# Fitting a minibinder to a DUF3168 domain-containing protein

The site on this DUF3168 domain-containing protein poses a mixed chemical problem. An exposed strand edge offers backbone hydrogen bonds, greasy side chains lie along it and on a nearby helix, and charged residues flank them. A binder has to cover the greasy surface without leaving polar groups unpaired. Every structure and outcome here is computed, and nothing is measured.

Target sequence: MSAFNDILGDIKTRLETIVGVPPVVIRSRAILLESDALPTIIVSPLQETNAIDAFNLTVAWDYTVQVTIVQAANRIYSANVAAYLQLREDIRQKLYQPTLLTVTGIIGMEINMQPAFESVMGNVNNYDISGMTITYRRLEARSA

Starting minibinder, 71 residues: GRIILLPPYGGFYITVDVPEPGRFTVYWKSVKDDPNDDDWDSETVDTDDKGLSADEIVERAIVVVRAAAAR

Predicted complex (target, then binder):
């Protein structure tokens, strides 16, 4: 089982502990299908890169995950906007931890929040779309 | 059905409309275009393969957009 796949699973498991969280699905890309029930949270792999080129028996790798919230557009009333922003915050707070559940060797993490309301695809499709990226830095054994 | 790439890819917003197996229309718009402009480019693809998954259709859609951008 790849480390990246296990990272995606750990994120999904953590998000599923948020009370009232929409369904969390793992996908190879952040796509929405017409058959998908809304709201939903999509967890997808984005990138893995060499972070630090160590000269000893270890190297660091960065694993970047995209987390995307999608719901039917509901921006007319301030209470609906507040609930949506609270969900974004709950996700960020749940994921802002220096370790993962099953994956070992994590030495750092960074969350980058994307705009609260994506304006092009959201407006065209009448959705509220938001995301964030989470990058985990993992220390790994170097092959001889 | 409809498939939406939520973040832009390769500098383009992309959606795909799949009205029936073996036929899909790719719509795309450059991230550099005016966000208020409703004009999207499009291309329809017909294929004998009626069993393509959503992931496979997305990969073909990306090829269409990339080829159009190279022109």
């Amino acid at each position: 089982m790849s480390a990246f796949n296990d990272i995606l699973g750990d994120i999904k498991t953590r998000l599923e502990t948020i009370v009232g969280v929409p369904p969390v699905v793992i996908r190879s890309r952040a796509i929405l299908l017409e058959s998908d029930a809304l709201p939903t949270i999509i967890v997808s792999p984005l990138q893995e890169t060499n972070a630090i080129d160590a000269f000893n028996l270890t190297v660091a790798w960065d694993y970047t995950v995209q987390v995307t919230i999608v719901q039917a557009a509901n921006r007319i009333y301030s209470a609906n906007v507040a609930a949506y922003l609270q969900l974004r915050e709950d996700i960020r707070q749940k994921l802002y931890q220096p370790t993962l559940l099953t994956v070992t060797g994590i030495i750092g993490m960074e969350i980058n929040m994307q705009p609260a309301f994506e304006s092009v695809m959201g407006n065209v499709n009448n959705y509220d779309i938001s995301g964030m990226t989470i990058t985990y830095r993992r220390l790994e054994a170097r092959s001889a | 059905g409809r498939i939406i790439l939520l973040p832009p890819y390769g500098g383009f917003y992309i959606t795909v409309d799949v009205p029936e197996p073996g036929r899909f229309t790719v719509y795309w718009k450059s991230v550099k275009d005016d966000p208020n402009d409703d004009d999207w480019d499009s291309e329809t693809v017909d294929t004998d393969d009626k069993g393509l998954s959503a992931d496979e259709i997305v990969e073909r859609a990306i090829v269409v957009v990339r080829a159009a951008a190279a022109r």

The binder's first strand runs along the target's edge, with the backbones of Arg2, Ile4 and Leu6 pairing with target Glu34, Leu32 and Ala30. Its first helix sits beside target Ser28, Arg29 and Ile31, while Tyr13 on its second strand meets target Val120 and Met121. Each round makes substitutions in the binder and compares the result with the parent, the best design so far.

## Round 1: I4L/Y9D

If we introduce I4L/Y9D, should we expect the binder to improve? Yes, an improvement is predicted. Leu4 keeps isoleucine's contacts with target Leu32, Met121 and Asn125 and also reaches Tyr127. In the following binder loop, Tyr9 only grazes target Arg29, whereas Asp9 forms a salt bridge with it. Charge pairing is a plausible source of the gain, though either substitution could contribute. Both carry forward.

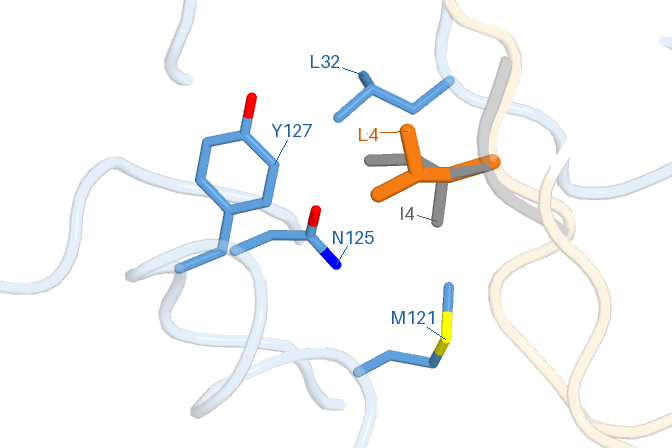
I4L beside target Leu32, Met121, Asn125 and Tyr127, with the old side chain gray, the new one orange and the target's residues blue. Throughout, dashed lines are the polar contacts of just the one model drawn; some don't hold up in repeat predictions, and the text doesn't count them.

## Round 2: L6V/D55Y

Is L6V/D55Y predicted to bind better than the parent, worse, or the same? Worse. At the end of the binder's first strand, the shorter Val6 keeps its backbone bond but trades target Leu32 for Ile129. On the helix, Tyr55 rests against target Arg27 and Ile31, giving up aspartate's hydrogen bond to Ser28. The new packing apparently does not repay these losses.

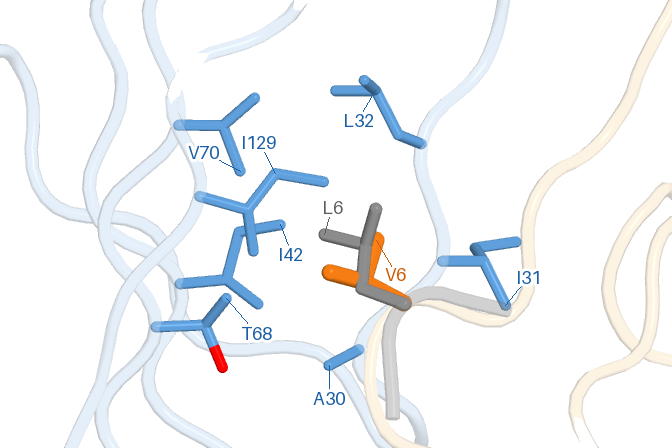
L6V among target Ala30, Ile31, Leu32, Thr68 and Ile129.

## Round 3: L5N

Compare L5N with the parent: which is modelled to bind more tightly? The parent, by a wide margin. Leu5, in the binder's pairing strand, lies against target Arg29. The variant yields no reliable bound structure, so its contacts cannot be read. Asparagine is polar and a poor strand former, and may unsettle the strand or its packing within the binder.

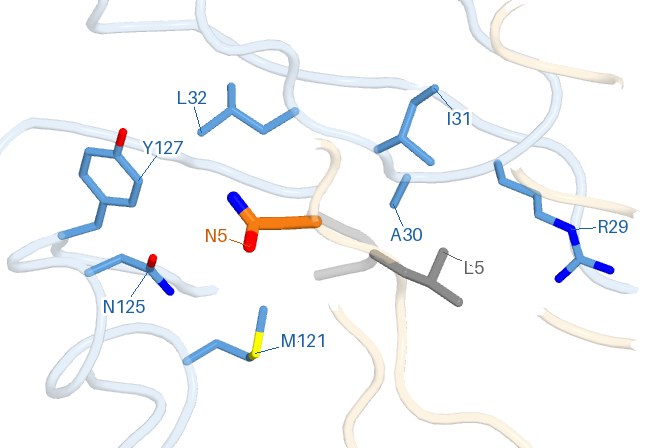
L5N, with the variant laid onto the parent's pose, near target Arg29, Ala30, Ile31 and Leu32.

## Round 4: L6V/Y13Q

Should we expect L6V/Y13Q to improve the binder? No, expect a decline. Val6 leaves target Leu32 and Thr68 for Ile31 and Ile129. Gln13 still touches target Val120 and Met121, but offers that greasy pair an amide in place of an aromatic ring, and binder Thr15 loses Met121. Both valine variants let go of Leu32, which hints that position 6 needs leucine's reach.

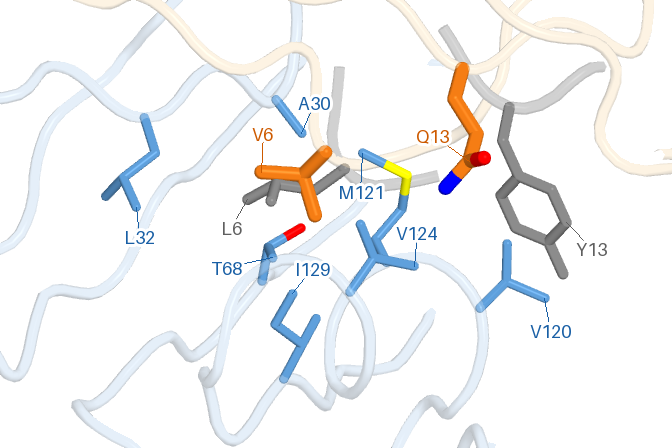
L6V/Y13Q with target Ala30, Leu32, Thr68, Val120, Met121 and Ile129.

## Round 5: L4P/D9Y

Does L4P/D9Y come out better, worse or the same in predicted binding? Much worse. Pro4 retains a backbone bond and packing with target Leu32 but loses Met121, Asn125 and Tyr127. Proline lacks an amide hydrogen and fits strands poorly, which may be why binder Arg2 also loses its pairing with target Glu34. Meanwhile, Tyr9 replaces the salt bridge to target Arg29 with simple packing.

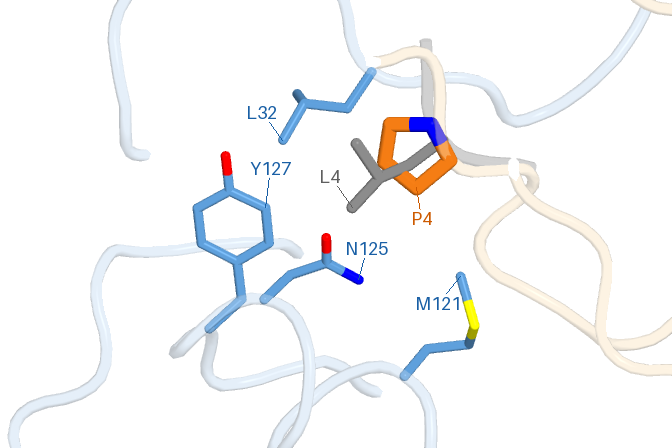
L4P facing target Leu32, Met121, Asn125 and Tyr127.

## Round 6: R2I/E59Q

Which is predicted to bind more tightly, R2I/E59Q or the parent? The parent, by far. Ile2 gives up arginine's bonds to target Glu34 and Asn125 and touches Leu33 instead. The strand slips by one residue, so binder Gly1 and Ile3 now pair with target Glu34 and Leu32. On the helix, neutral Gln59 reduces the salt bridge with target Arg29 to a hydrogen bond. Both the slip and the lost charge could be costly.

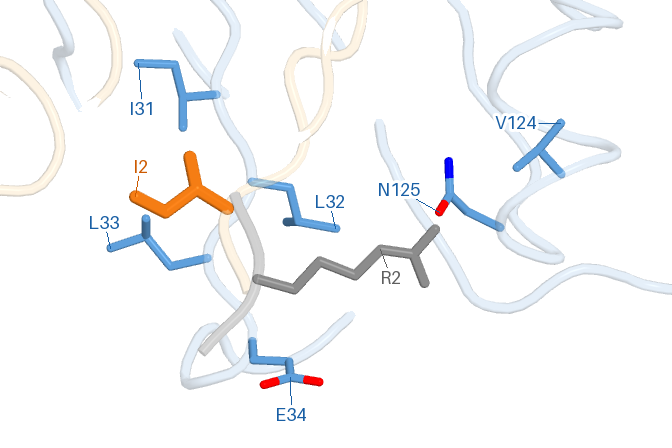
R2I near target Leu32, Leu33, Glu34 and Asn125.

## Round 7: L4I/A54P

If we make L4I/A54P, should we expect tighter binding? Yes, the prediction improves. Restoring Ile4 keeps target Leu32 and Asn125 but releases Met121 and Tyr127. In the binder's first helix, Ala54 scarcely reaches the target, while proline's ring settles against target Leu33. Binder Pro35 also gains target Val120 and Val124, and Trp40 regains Met121. Since position 4 loses contacts, the benefit plausibly comes from this other packing, though the substitutions are not separated. The new parent carries Ile4, Asp9 and Pro54.

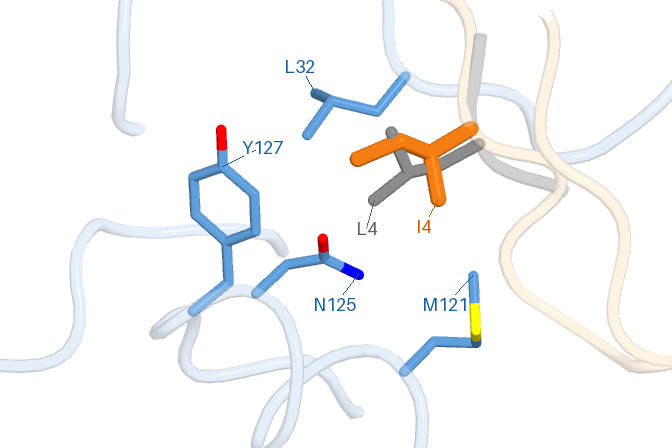
L4I beside target Leu32, Met121, Asn125 and Tyr127.

## Round 8: R2Y/L6R

Is R2Y/L6R expected to be better than the parent, worse, or the same? Far worse. Arg6 finds a hydrogen bond to target Gln114 and a salt bridge to Glu118, but abandons leucine's packing on Ile31 and Leu32 and its backbone bond to Ala30. Tyr2 leaves target Glu34 and Asn125 for Leu33, and the strand slips as in round 6. Attractive polar contacts seem unable to compensate for a displaced strand.

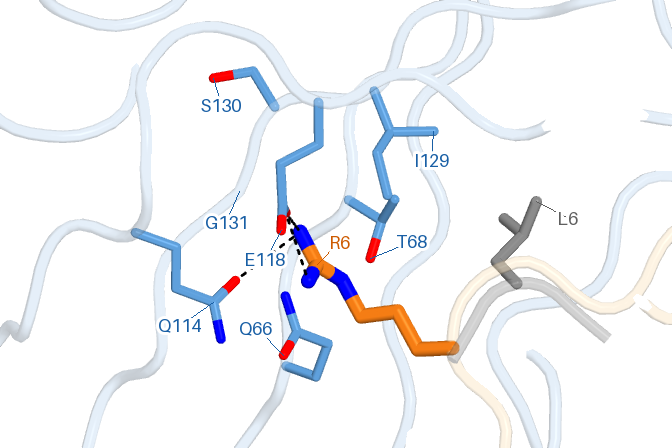
L6R among target Gln66, Gln114, Glu118 and Ile129.

## Round 9: R2Y/I4V

Between R2Y/I4V and the parent, which has the stronger modelled binding? The parent, by a large margin. This time the strand stays in place, and Tyr2 hydrogen-bonds to target Tyr127 instead of Asn125. Val4, one carbon smaller than isoleucine, keeps its backbone bond but no longer packs against target Leu32 or Asn125. Binder Pro35 also leaves the target helix. Backbone pairing alone appears insufficient.

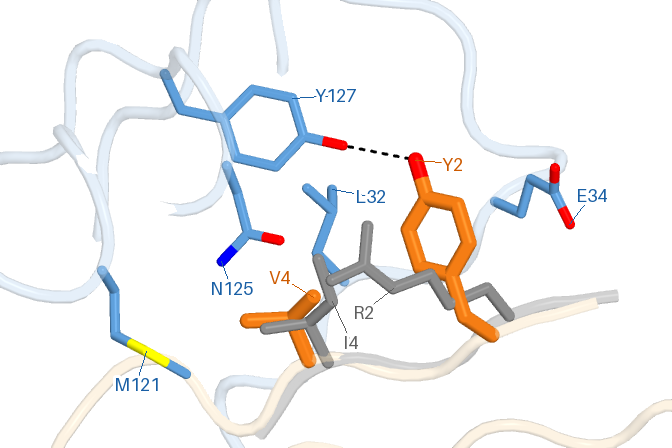
R2Y/I4V with target Leu32, Glu34, Asn125 and Tyr127.

## Round 10: I4L/L6Y

Would we expect I4L/L6Y to improve the binder? No, expect a steep decline. Tyr6 keeps its backbone bond and reaches target Thr68, Gln114 and Glu118, but stops packing on Ala30, Ile31 and Leu32. Leu4 regains target Met121 and Tyr127, yet it too loses Leu32. Because an earlier parent carries Leu4, suspicion falls mainly on the bulky tyrosine.

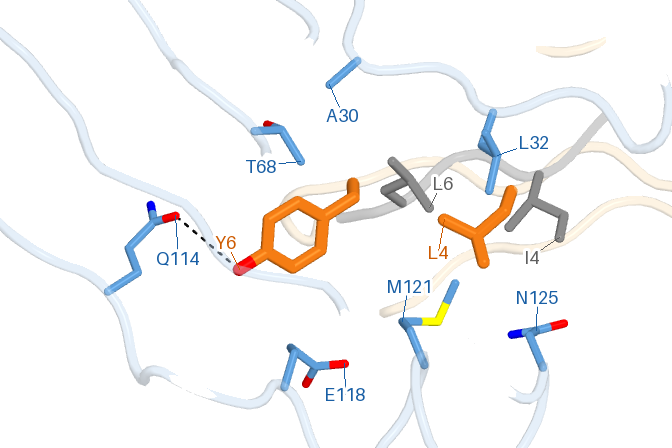
I4L/L6Y with target Ala30, Leu32, Thr68, Gln114, Glu118 and Met121.

## Round 11: G1D/D55S

Is the predicted binding of G1D/D55S better, worse or unchanged? Worse. At the binder's N-terminus, glycine only brushes target Glu34, while aspartate puts a like charge beside it. Ser55 preserves the hydrogen bond to target Ser28 but loses aspartate's packing there, and binder Pro35 leaves target Val120 and Val124. Repulsion is a likely contributor, although it is not tested alone.

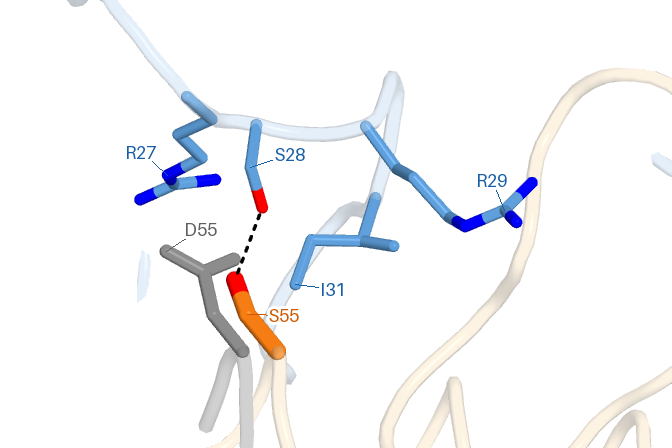
D55S near target Arg27, Ser28, Arg29 and Ile31.

## Round 12: R2N

Compare R2N with the parent: which should bind more tightly in the model? The parent. Asn2 maintains the backbone bonds to target Glu34, but loses arginine's packing against it and the hydrogen bond to Asn125. Binder Ile4 also slips off target Leu32, and Pro35 off the target helix. This single substitution suggests that arginine's length and positive charge suit the spot beside an acidic residue.

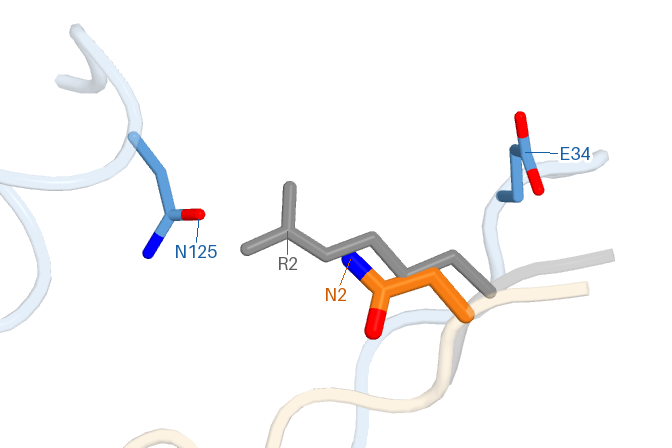
R2N next to target Glu34 and Asn125.

## Round 13: I3L

If we introduce I3L, should we expect an improvement? No, a large decline is predicted. On the binder's first strand, Ile3 spans target Ile31 and Leu33, while Leu3 reaches only Leu33. Binder Pro35 again loses the target helix. The two side chains are isomers, so shape probably matters here more than greasiness, with isoleucine's branch next to the backbone suiting both the strand and its neighbours.

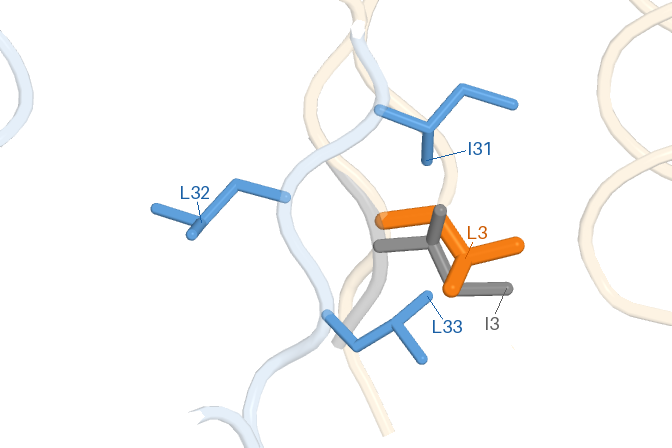
I3L against target Ile31, Leu32 and Leu33.

## Round 14: P7Y

Is P7Y predicted to be better than the parent, worse, or the same? Better. In the loop after the binder's first strand, Pro7 touches only target Ala30. Tyrosine keeps that contact and extends over target Gln66 and Thr68, packing against and hydrogen-bonding to both. A ring tipped with a hydroxyl seems well matched to this partly polar sheet surface, and binder Leu6 keeps its contacts. Tyr7 joins the parent.

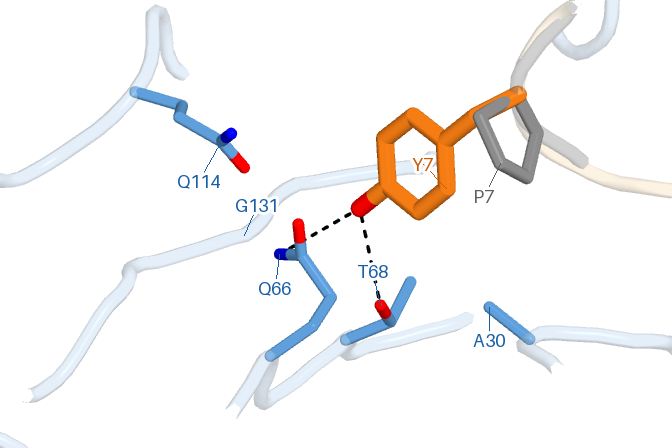
P7Y with target Ala30, Gln66, Thr68 and Gln114.

## Round 15: I3M/L6Y

Which is expected to bind more tightly, I3M/L6Y or the parent? The parent, by far. No dependable complex emerges, so any explanation rests on the parent's contacts. Flexible methionine replaces the branched side chain on target Ile31 and Leu33, while tyrosine may be too large for leucine's place among target Ala30, Ile31, Leu32 and Ile129.

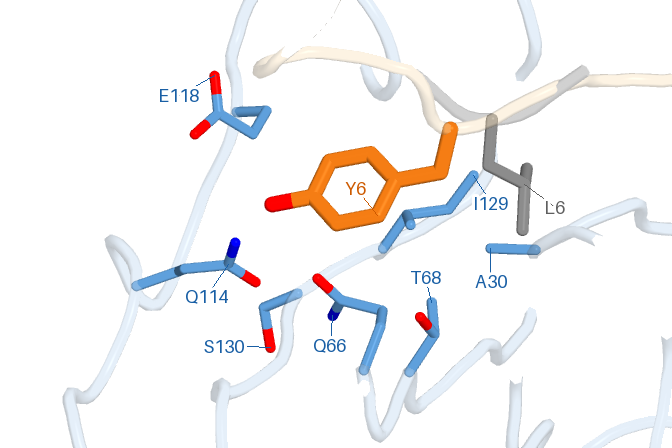
L6Y near target Ala30, Thr68, Gln114, Glu118 and Ile129.

## Round 16: I3V/L6D

Should we expect I3V/L6D to strengthen binding? No, expect a sharp drop. Again the model cannot place the binder with confidence. Valine shortens the side chain that spans target Ile31 and Leu33, and aspartate would put a charge into the greasy patch around target Leu32 and Ile129. Stripping water from an unpaired carboxylate is costly, which could explain much of the decline.

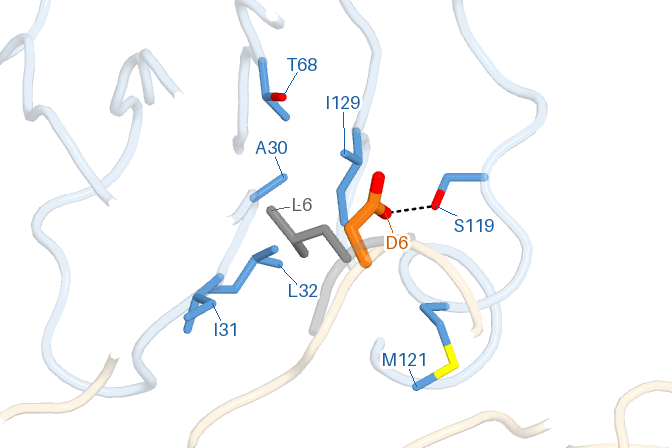
L6D among target Ala30, Ile31, Leu32 and Ile129.

## Round 17: I3V/Y7T

Does I3V/Y7T look better, worse or the same in predicted binding? Much worse. Val3, like Leu3, keeps target Leu33 but misses Ile31, suggesting that isoleucine's length matters along with its branching. Thr7 has a hydroxyl but lacks tyrosine's reach, so it merely skims target Ala30 and Gln66 and loses the hydrogen bonds to Gln66 and Thr68.

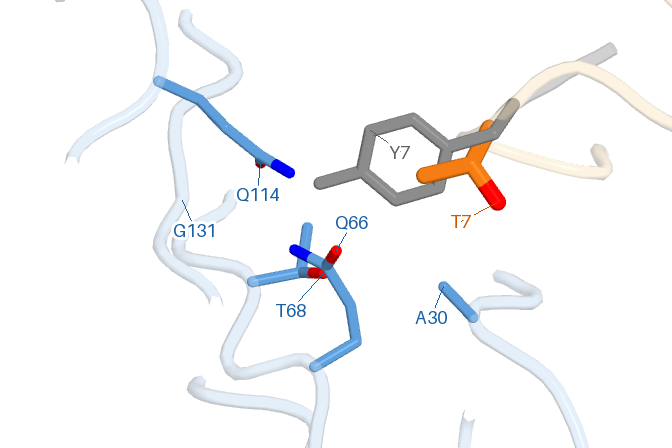
Y7T facing target Ala30, Gln66 and Thr68.

## The resulting design

The best design overall comes from round 14 and differs from the start by P7Y/Y9D/A54P. Its modelled interface is confident, and its predicted binding is far better than that of the starting design.

Final sequence: GRIILLYPDGGFYITVDVPEPGRFTVYWKSVKDDPNDDDWDSETVDTDDKGLSPDEIVERAIVVVRAAAAR

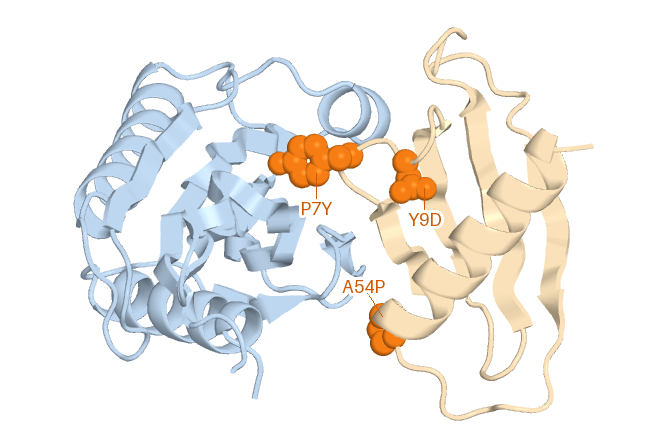
The whole final complex, with the target pale blue, the binder pale orange and the side chains that differ from the start as orange spheres.

## What this target wants from a binder

The predictions favor a strand paired with target Glu34, Leu32 and Ala30 and lined with closely fitting side chains. Single substitutions support long, positive arginine at binder position 2, isoleucine at 3 to span target Ile31 and Leu33, and greasy leucine over asparagine at 5. Paired substitutions suggest isoleucine or leucine at 4 and leucine at 6, covering target Leu32.

Around that strand, the predictions favor tyrosine at binder position 7, where it reaches target Gln66 and Thr68. With less direct evidence, they also favor acidic residues at 9 and 59 for target Arg29, aspartate at 55 for Ser28, proline at 54 for Leu33, and tyrosine at 13 for Val120 and Met121.

The modelled results argue against proline within the pairing strand, an acid beside target Glu34, and shorter, aromatic or charged replacements for binder Leu6. Above all, they discourage gaining new contacts at the expense of the strand's alignment or its packing on target Ile31 and Leu32.